The target was small ribosomal subunit protein uS15 from Synechococcus sp.

Target sequence: MALLQQEKQQIIESYRLHDTDTGSAEVQVALLTSRINQLSQHLQRNPKDFNSRRGLLMMIGRRKRLLNYIAKHSPDRFRELAERLNIRVKK

Starting minibinder: SPEADMRDALLAAALIIYAASQVVEEAVANGGDLELAIKTMMKLSNLAINMVKEVRRLLDEGDPKKAKEAQDRYLKEVAEAIQENREAQ

Computed backbone of the complex, before any changes:
């Protein structure tokens, strides 16, 4: 499921007061988190909904793009955090 | 600087969200416990956004030391949740 247009606009408006590079990334983190939570709640109630499972997998690709966008400004710090959290990030 | 500290928190949040999706992707690929994976993904996603909110608030209040301490506390919880899922899978 995608966010309703009104929900997306409300999230954008709540973060617009700081029109900086960090403000834009903060909005994208919030939007993706809201989408994940909505879809996850649906899948817990409807575990065999194949369309929702496909939607979840497609969101994984969008998160990789967000990670790459944010990480390009601090590649060494990105490596340190990934190692600290024991997370492998695929090429 | 507050801008650099916020950028670091957002980088950490993006990585947590990536890990959250990886938990589910691996369960699907390996035939793991999908319900547990989704619960772990939700926990990690909530930790990421709550971390960002608290760090933003503390930096806006002019308290970068508390912001760093809060971020470190969240990162510890994230590492524990990832490990717990790996042990249960």
């Amino acid at each position: 499921m995608a966010l309703l247009q009104q929900e997306k606009q409300q999230i954008i408006e709540s973060y617009r007061l700081h029109d900086t590079d960090t403000g834009s990334a903060e909005v994208q983190v919030a939007l993706l988190t809201s989408r994940i939570n909505q879809l996850s709640q649906h899948l817990q109630r409807n575990p065999k909904d194949f369309n929702s499972r496909r939607g979840l997998l497609m969101m994984i690709g969008r998160r990789k793009r967000l990670l790459n966008y944010i990480a390009k400004h601090s590649p060494d710090r990105f490596r340190e955090l990934a190692e600290r959290l024991n997370i492998r990030v695929k090429k | 600087s507050p801008e650099a500290d916020m950028r670091d928190a957002l980088l950490a949040a993006a990585l947590i969200i990536y890990a959250a999706s990886q938990v589910v992707e691996e369960a699907v690929a390996n035939g793991g416990d999908l319900e547990l994976a989704i619960k772990t993904m939700m926990k990690l996603s909530n930790l990421a956004i709550n971390m960002v909110k608290e760090v933003r608030r503390l930096l806006d209040e002019g308290d970068p030391k508390k912001a760093k301490e809060a971020q470190d506390r969240y990162l510890k919880e994230v590492a524990e949740a990832i490990q717990e899922n790996r042990e249960a899978q």

All structures and outcomes here were computed, so each verdict rests on a predicted interface rather than an assay.

In the first round, A19I on helix 1 made the design a poorer predicted binder than its parent. The alanine had rested against target I87, and with isoleucine there was no reliable model of the complex. A branched side chain may have been too bulky for that spot.

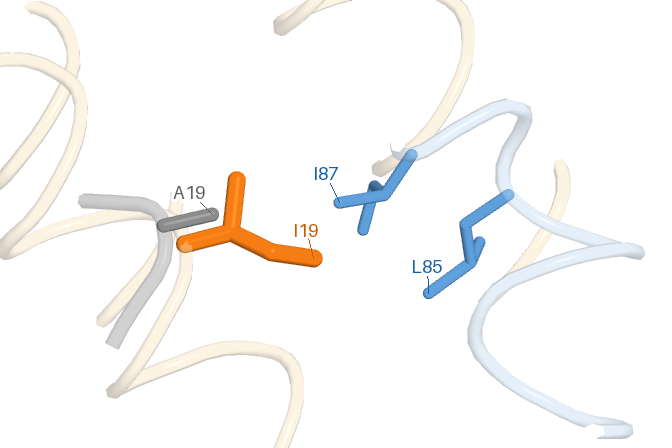
A19I beside target L85 and I87, with the old side chain in gray, the new one in orange and target residues in blue. Only one of the repeated predictions is pictured each time, with dashes for its possible hydrogen bonds; the description keeps to bonds found in a majority of the models.

With Y18R, also made on the starting design, binding was predicted to be compromised. This helix 1 tyrosine had lain against target K64, L67, I87 and V89 and hydrogen-bonded to the backbone of K90. The variant could not be placed with confidence, but arginine presumably substituted poorly for a ring among largely nonpolar neighbours.

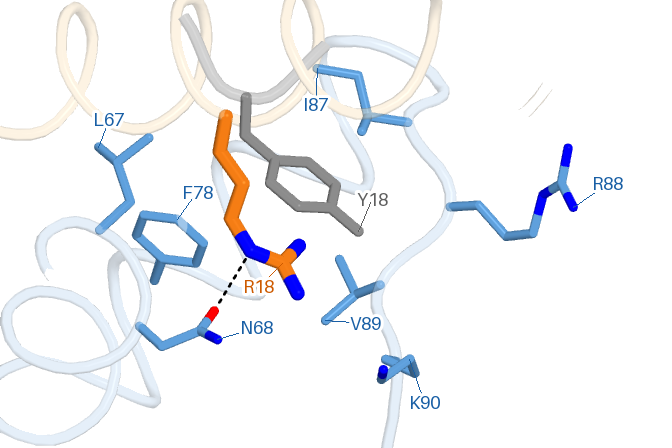
Y18R with target L67, F78, I87, V89 and K90.

Carrying K39M on helix 2, the binder was expected to hold the target far more weakly. The lysine had only grazed target Q44, and the variant's binding mode was uncertain, so the contacts did not explain so large a drop.

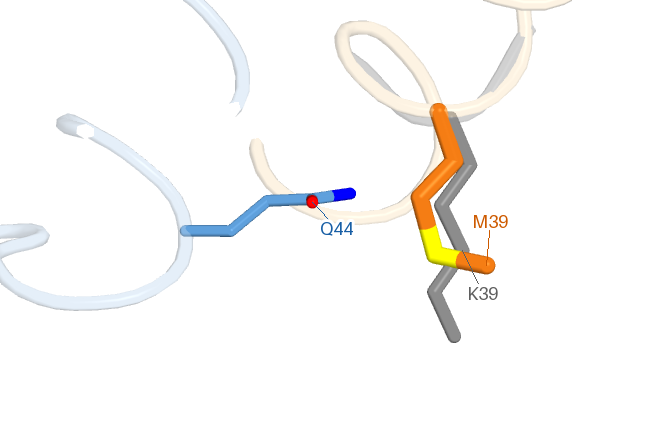
K39M near target Q44, with the variant laid onto the parent's pose.

The outcome of I17D on helix 1 was a gain in predicted binding. Isoleucine had simply leaned on target R63. Aspartate kept that contact, added a salt bridge and a backbone hydrogen bond to it, and reached target L67. Giving the arginine a charged partner was the likely benefit, although contacts also shifted elsewhere. This variant became the parent.

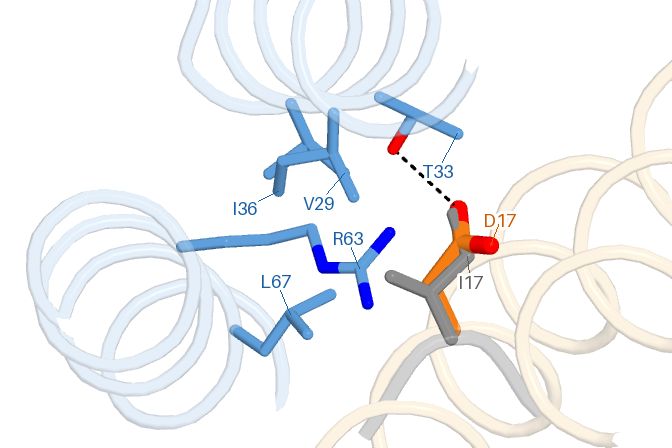
I17D with target T33, R63 and L67.

Relative to the new parent, I38M on helix 2 gave an equivalent binder in the prediction. Isoleucine had touched target S40 and L56, while methionine touched L43 and L56. One hydrophobic side chain apparently served as well as the other, and I38 stayed.

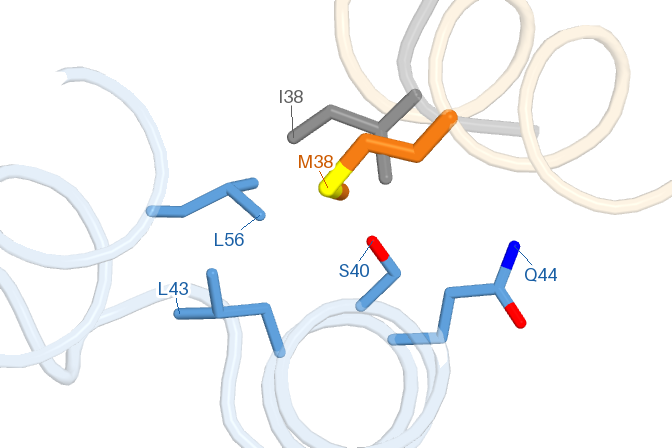
I38M among target S40, L43, Q44 and L56.

With V78A on helix 3, modelled binding improved. Valine had packed against target L85, which alanine hardly reached. Binder L75 also lost L85, but binder I82 picked it up, and binder A12 and I49 gained target L81 and I11, respectively. The smaller side chain may have let the helices settle differently against the target. V78A was carried forward with I17D.

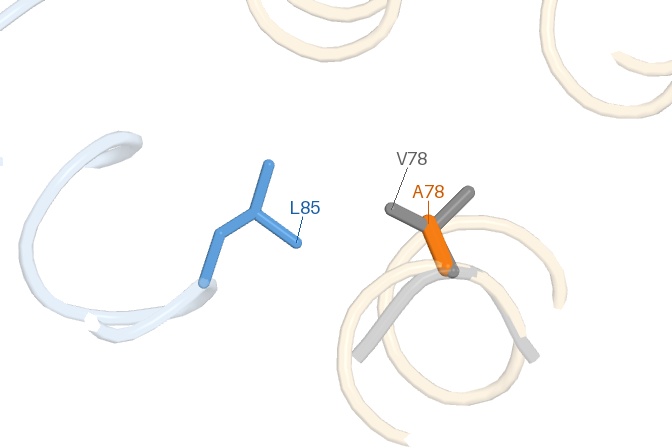
V78A next to target L85.

Given S21E on helix 1, the binder was predicted to hold the target much more weakly. Serine had hydrogen-bonded to target R63 and touched K64. Glutamate lay against target I60 and K64 without that bond, while binder E25 and V28 lost their contacts with target I60 and L57. Despite the positive charges nearby, the longer side chain probably did not fit.

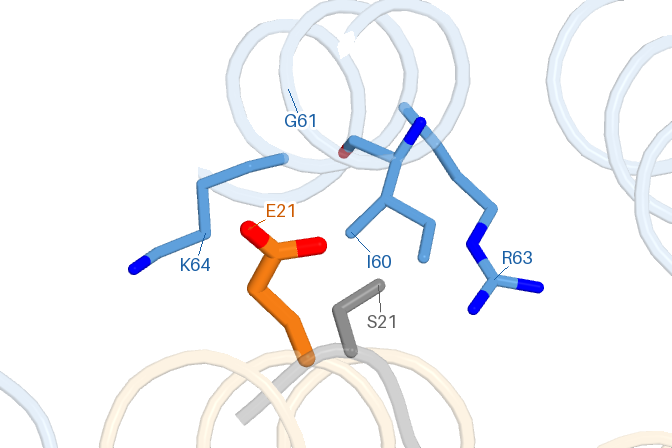
S21E with target I60, G61, R63 and K64.

The next round, N46E on helix 2, brought no real change in computed binding. Asparagine had only brushed target N37 in this parent, and glutamate found no consistent partner. There seemed to be little at stake, and the mutation was left behind.

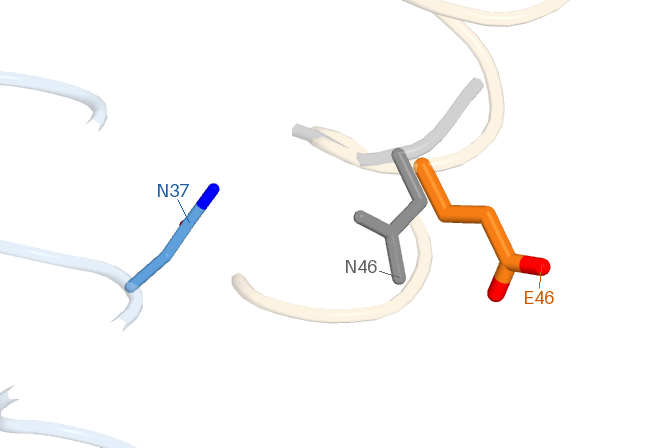
N46E near target N37.

Compared with the parent, L34E on helix 2 made an equally good predicted binder. Leucine's packing against target R53 gave way to a salt bridge with the same arginine, and binder I49 lost target I11. The charge pair may only have repaid the lost packing, and L34 remained.

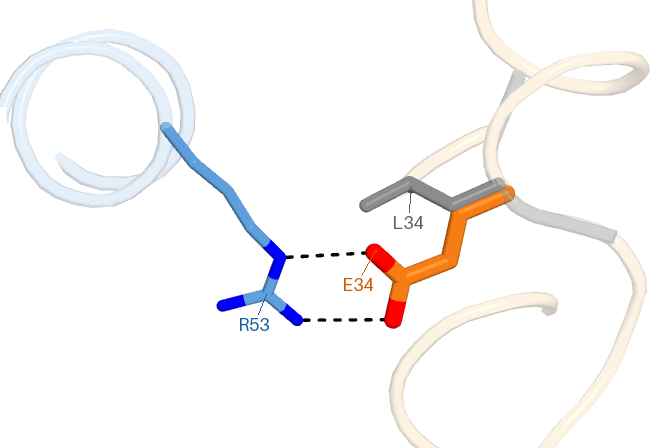
L34E beside target R53.

With E25M on helix 1, predicted binding was essentially untouched. Methionine preserved the glutamate's contact with target I60 but gave up its salt bridge to K64. That bridge appeared dispensable, at least while the packing remained, and the parent stood.

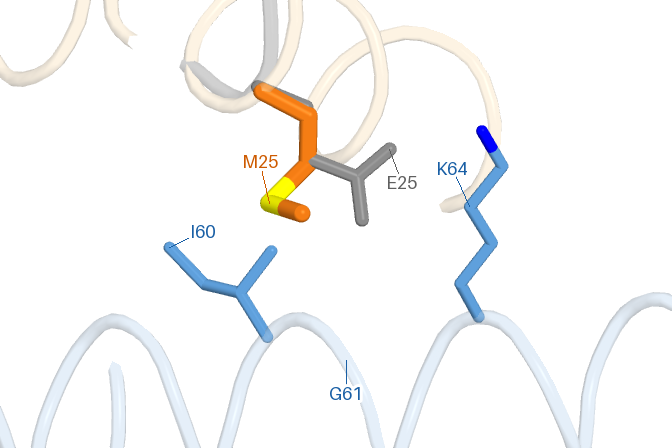
E25M with target I60, G61 and K64.

Once A20Y was placed on helix 1, the modelled hold on the target was far weaker. Alanine had scarcely met target R63, whereas tyrosine packed against it and hydrogen-bonded to both it and target T33. Other contacts appeared too, but binder S21, E25 and I49 lost their packing on target K64, I60 and I11. The ring plausibly wedged into a tight space, at a cost its new bonds could not cover.

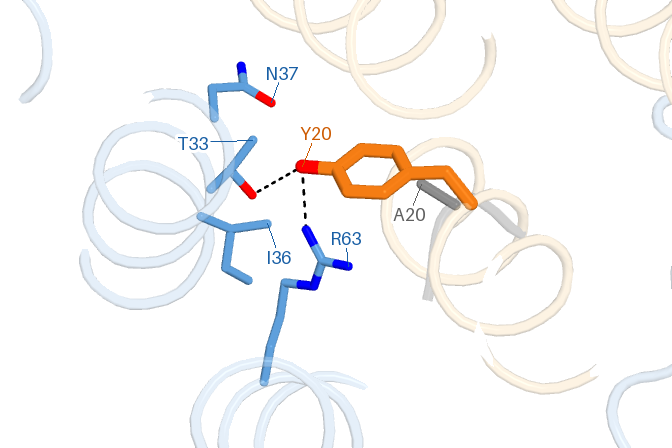
A20Y among target T33, I36, N37 and R63.

The result of S45N on helix 2 was a gain in computed binding. Serine had been only just within reach of target T33, N37 and R63. Asparagine packed against the first two and hydrogen-bonded to N37 and R63, and binder N46 also gained a hydrogen bond to target N37. The slightly longer amide seemed to span a gap that the hydroxyl could not. S45N joined the parent.

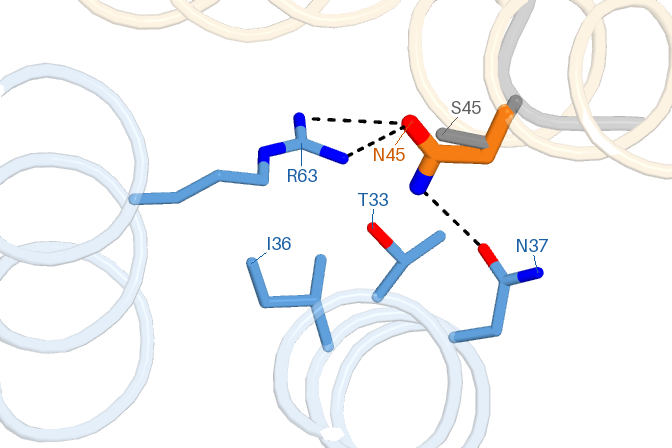
S45N among target T33, I36, N37 and R63.

Made again on this parent, K39M yielded an equivalent predicted binder. Lysine now rested on target Q44, and methionine made only glancing contact with it. The earlier large loss did not recur, which suggested that it had reflected that parent or its uncertain model more than a need for lysine. The mutation was not kept.

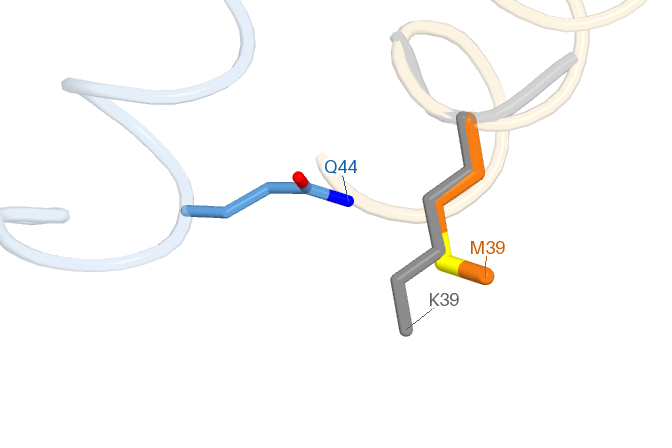
K39M beside target Q44.

With E25D, binding was expected to stay about the same. The shorter acid kept the salt bridge to target K64 and lost the contact with I60, the reverse of the methionine trade. Either interaction could apparently be spared while the other remained, and the binder retained E25.

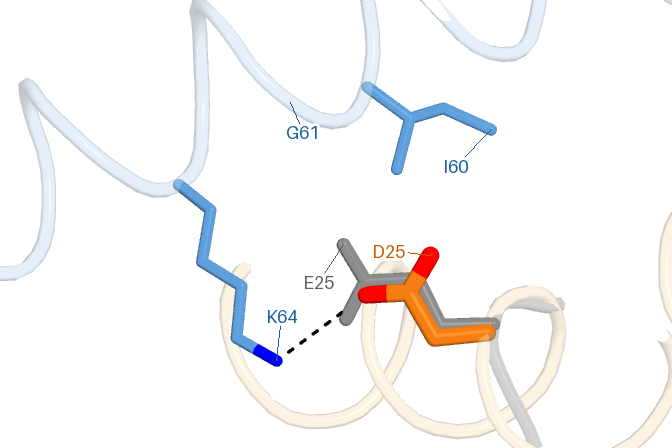
E25D with target I60, G61 and K64.

Bearing K39N, the binder was predicted to hold the target about as tightly as before. Packing against target Q44 became a hydrogen bond to it, and binder Y18 regained its bond to the backbone of target K90. These bonds perhaps offered little over bonds to water, and the parent was unchanged.

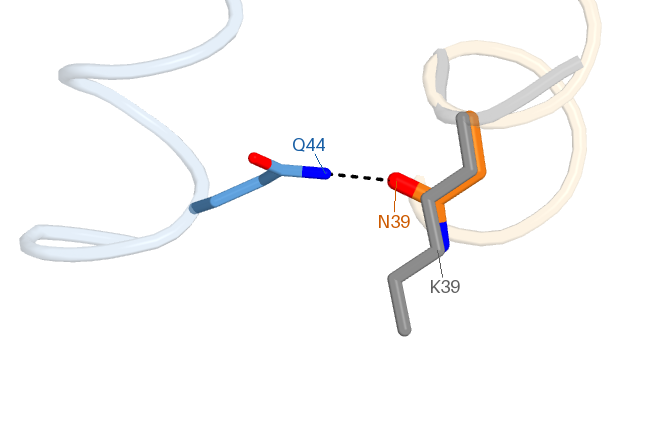
K39N beside target Q44.

The outcome of R7Y on helix 1 was no real change in predicted binding. Tyrosine kept the arginine's contact with target L17 but lost its salt bridge to D19. Binder Y18 again bonded to the backbone of target K90, while binder L11 lost target L81. These changes may have been minor or may have cancelled, and R7 stayed.

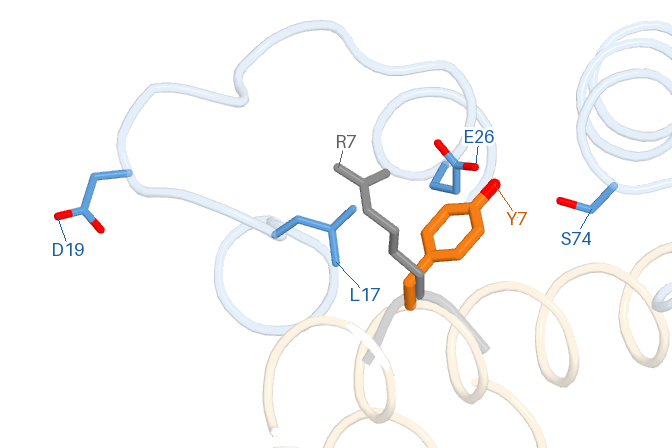
R7Y with target L17, D19, E26 and S74.

The best design overall combined I17D, V78A and S45N. It had a confidently modelled interface and was predicted to bind far better than the start.

Final sequence: SPEADMRDALLAAALIDYAASQVVEEAVANGGDLELAIKTMMKLNNLAINMVKEVRRLLDEGDPKKAKEAQDRYLKEAAEAIQENREAQ

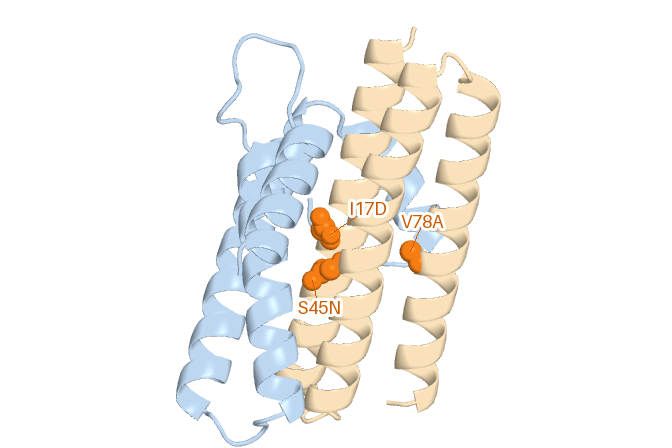
The whole final complex, with the target in pale blue, the binder in pale orange and the side chains that differ from the start as orange spheres.

Taken together, the predictions favored compact polar side chains around target R63: aspartate at binder position 17 for the salt bridge, serine at 21 for a hydrogen bond, and asparagine at 45 to link that arginine with target N37. Nearby, they favored keeping tyrosine at binder position 18, against target L67, F78 and V89, and having alanine at 19 and 78, by target I87 and L85. Binder L11, L15 and I82 covered the nonpolar patch formed by target F78, L81, L85 and I87, although those positions were never varied.

Binder positions 7, 25, 34, 38 and 46 tolerated the alternatives tried without a predicted gain, as did 39 in the later parent. The changes to avoid were added bulk at binder positions 19 and 20, a long acid at 21, and arginine in place of the ring at 18. Extra hydrogen bonds or salt bridges did not by themselves raise predicted binding; they seemed to pay off around target R63 and N37, and only from side chains small enough to fit.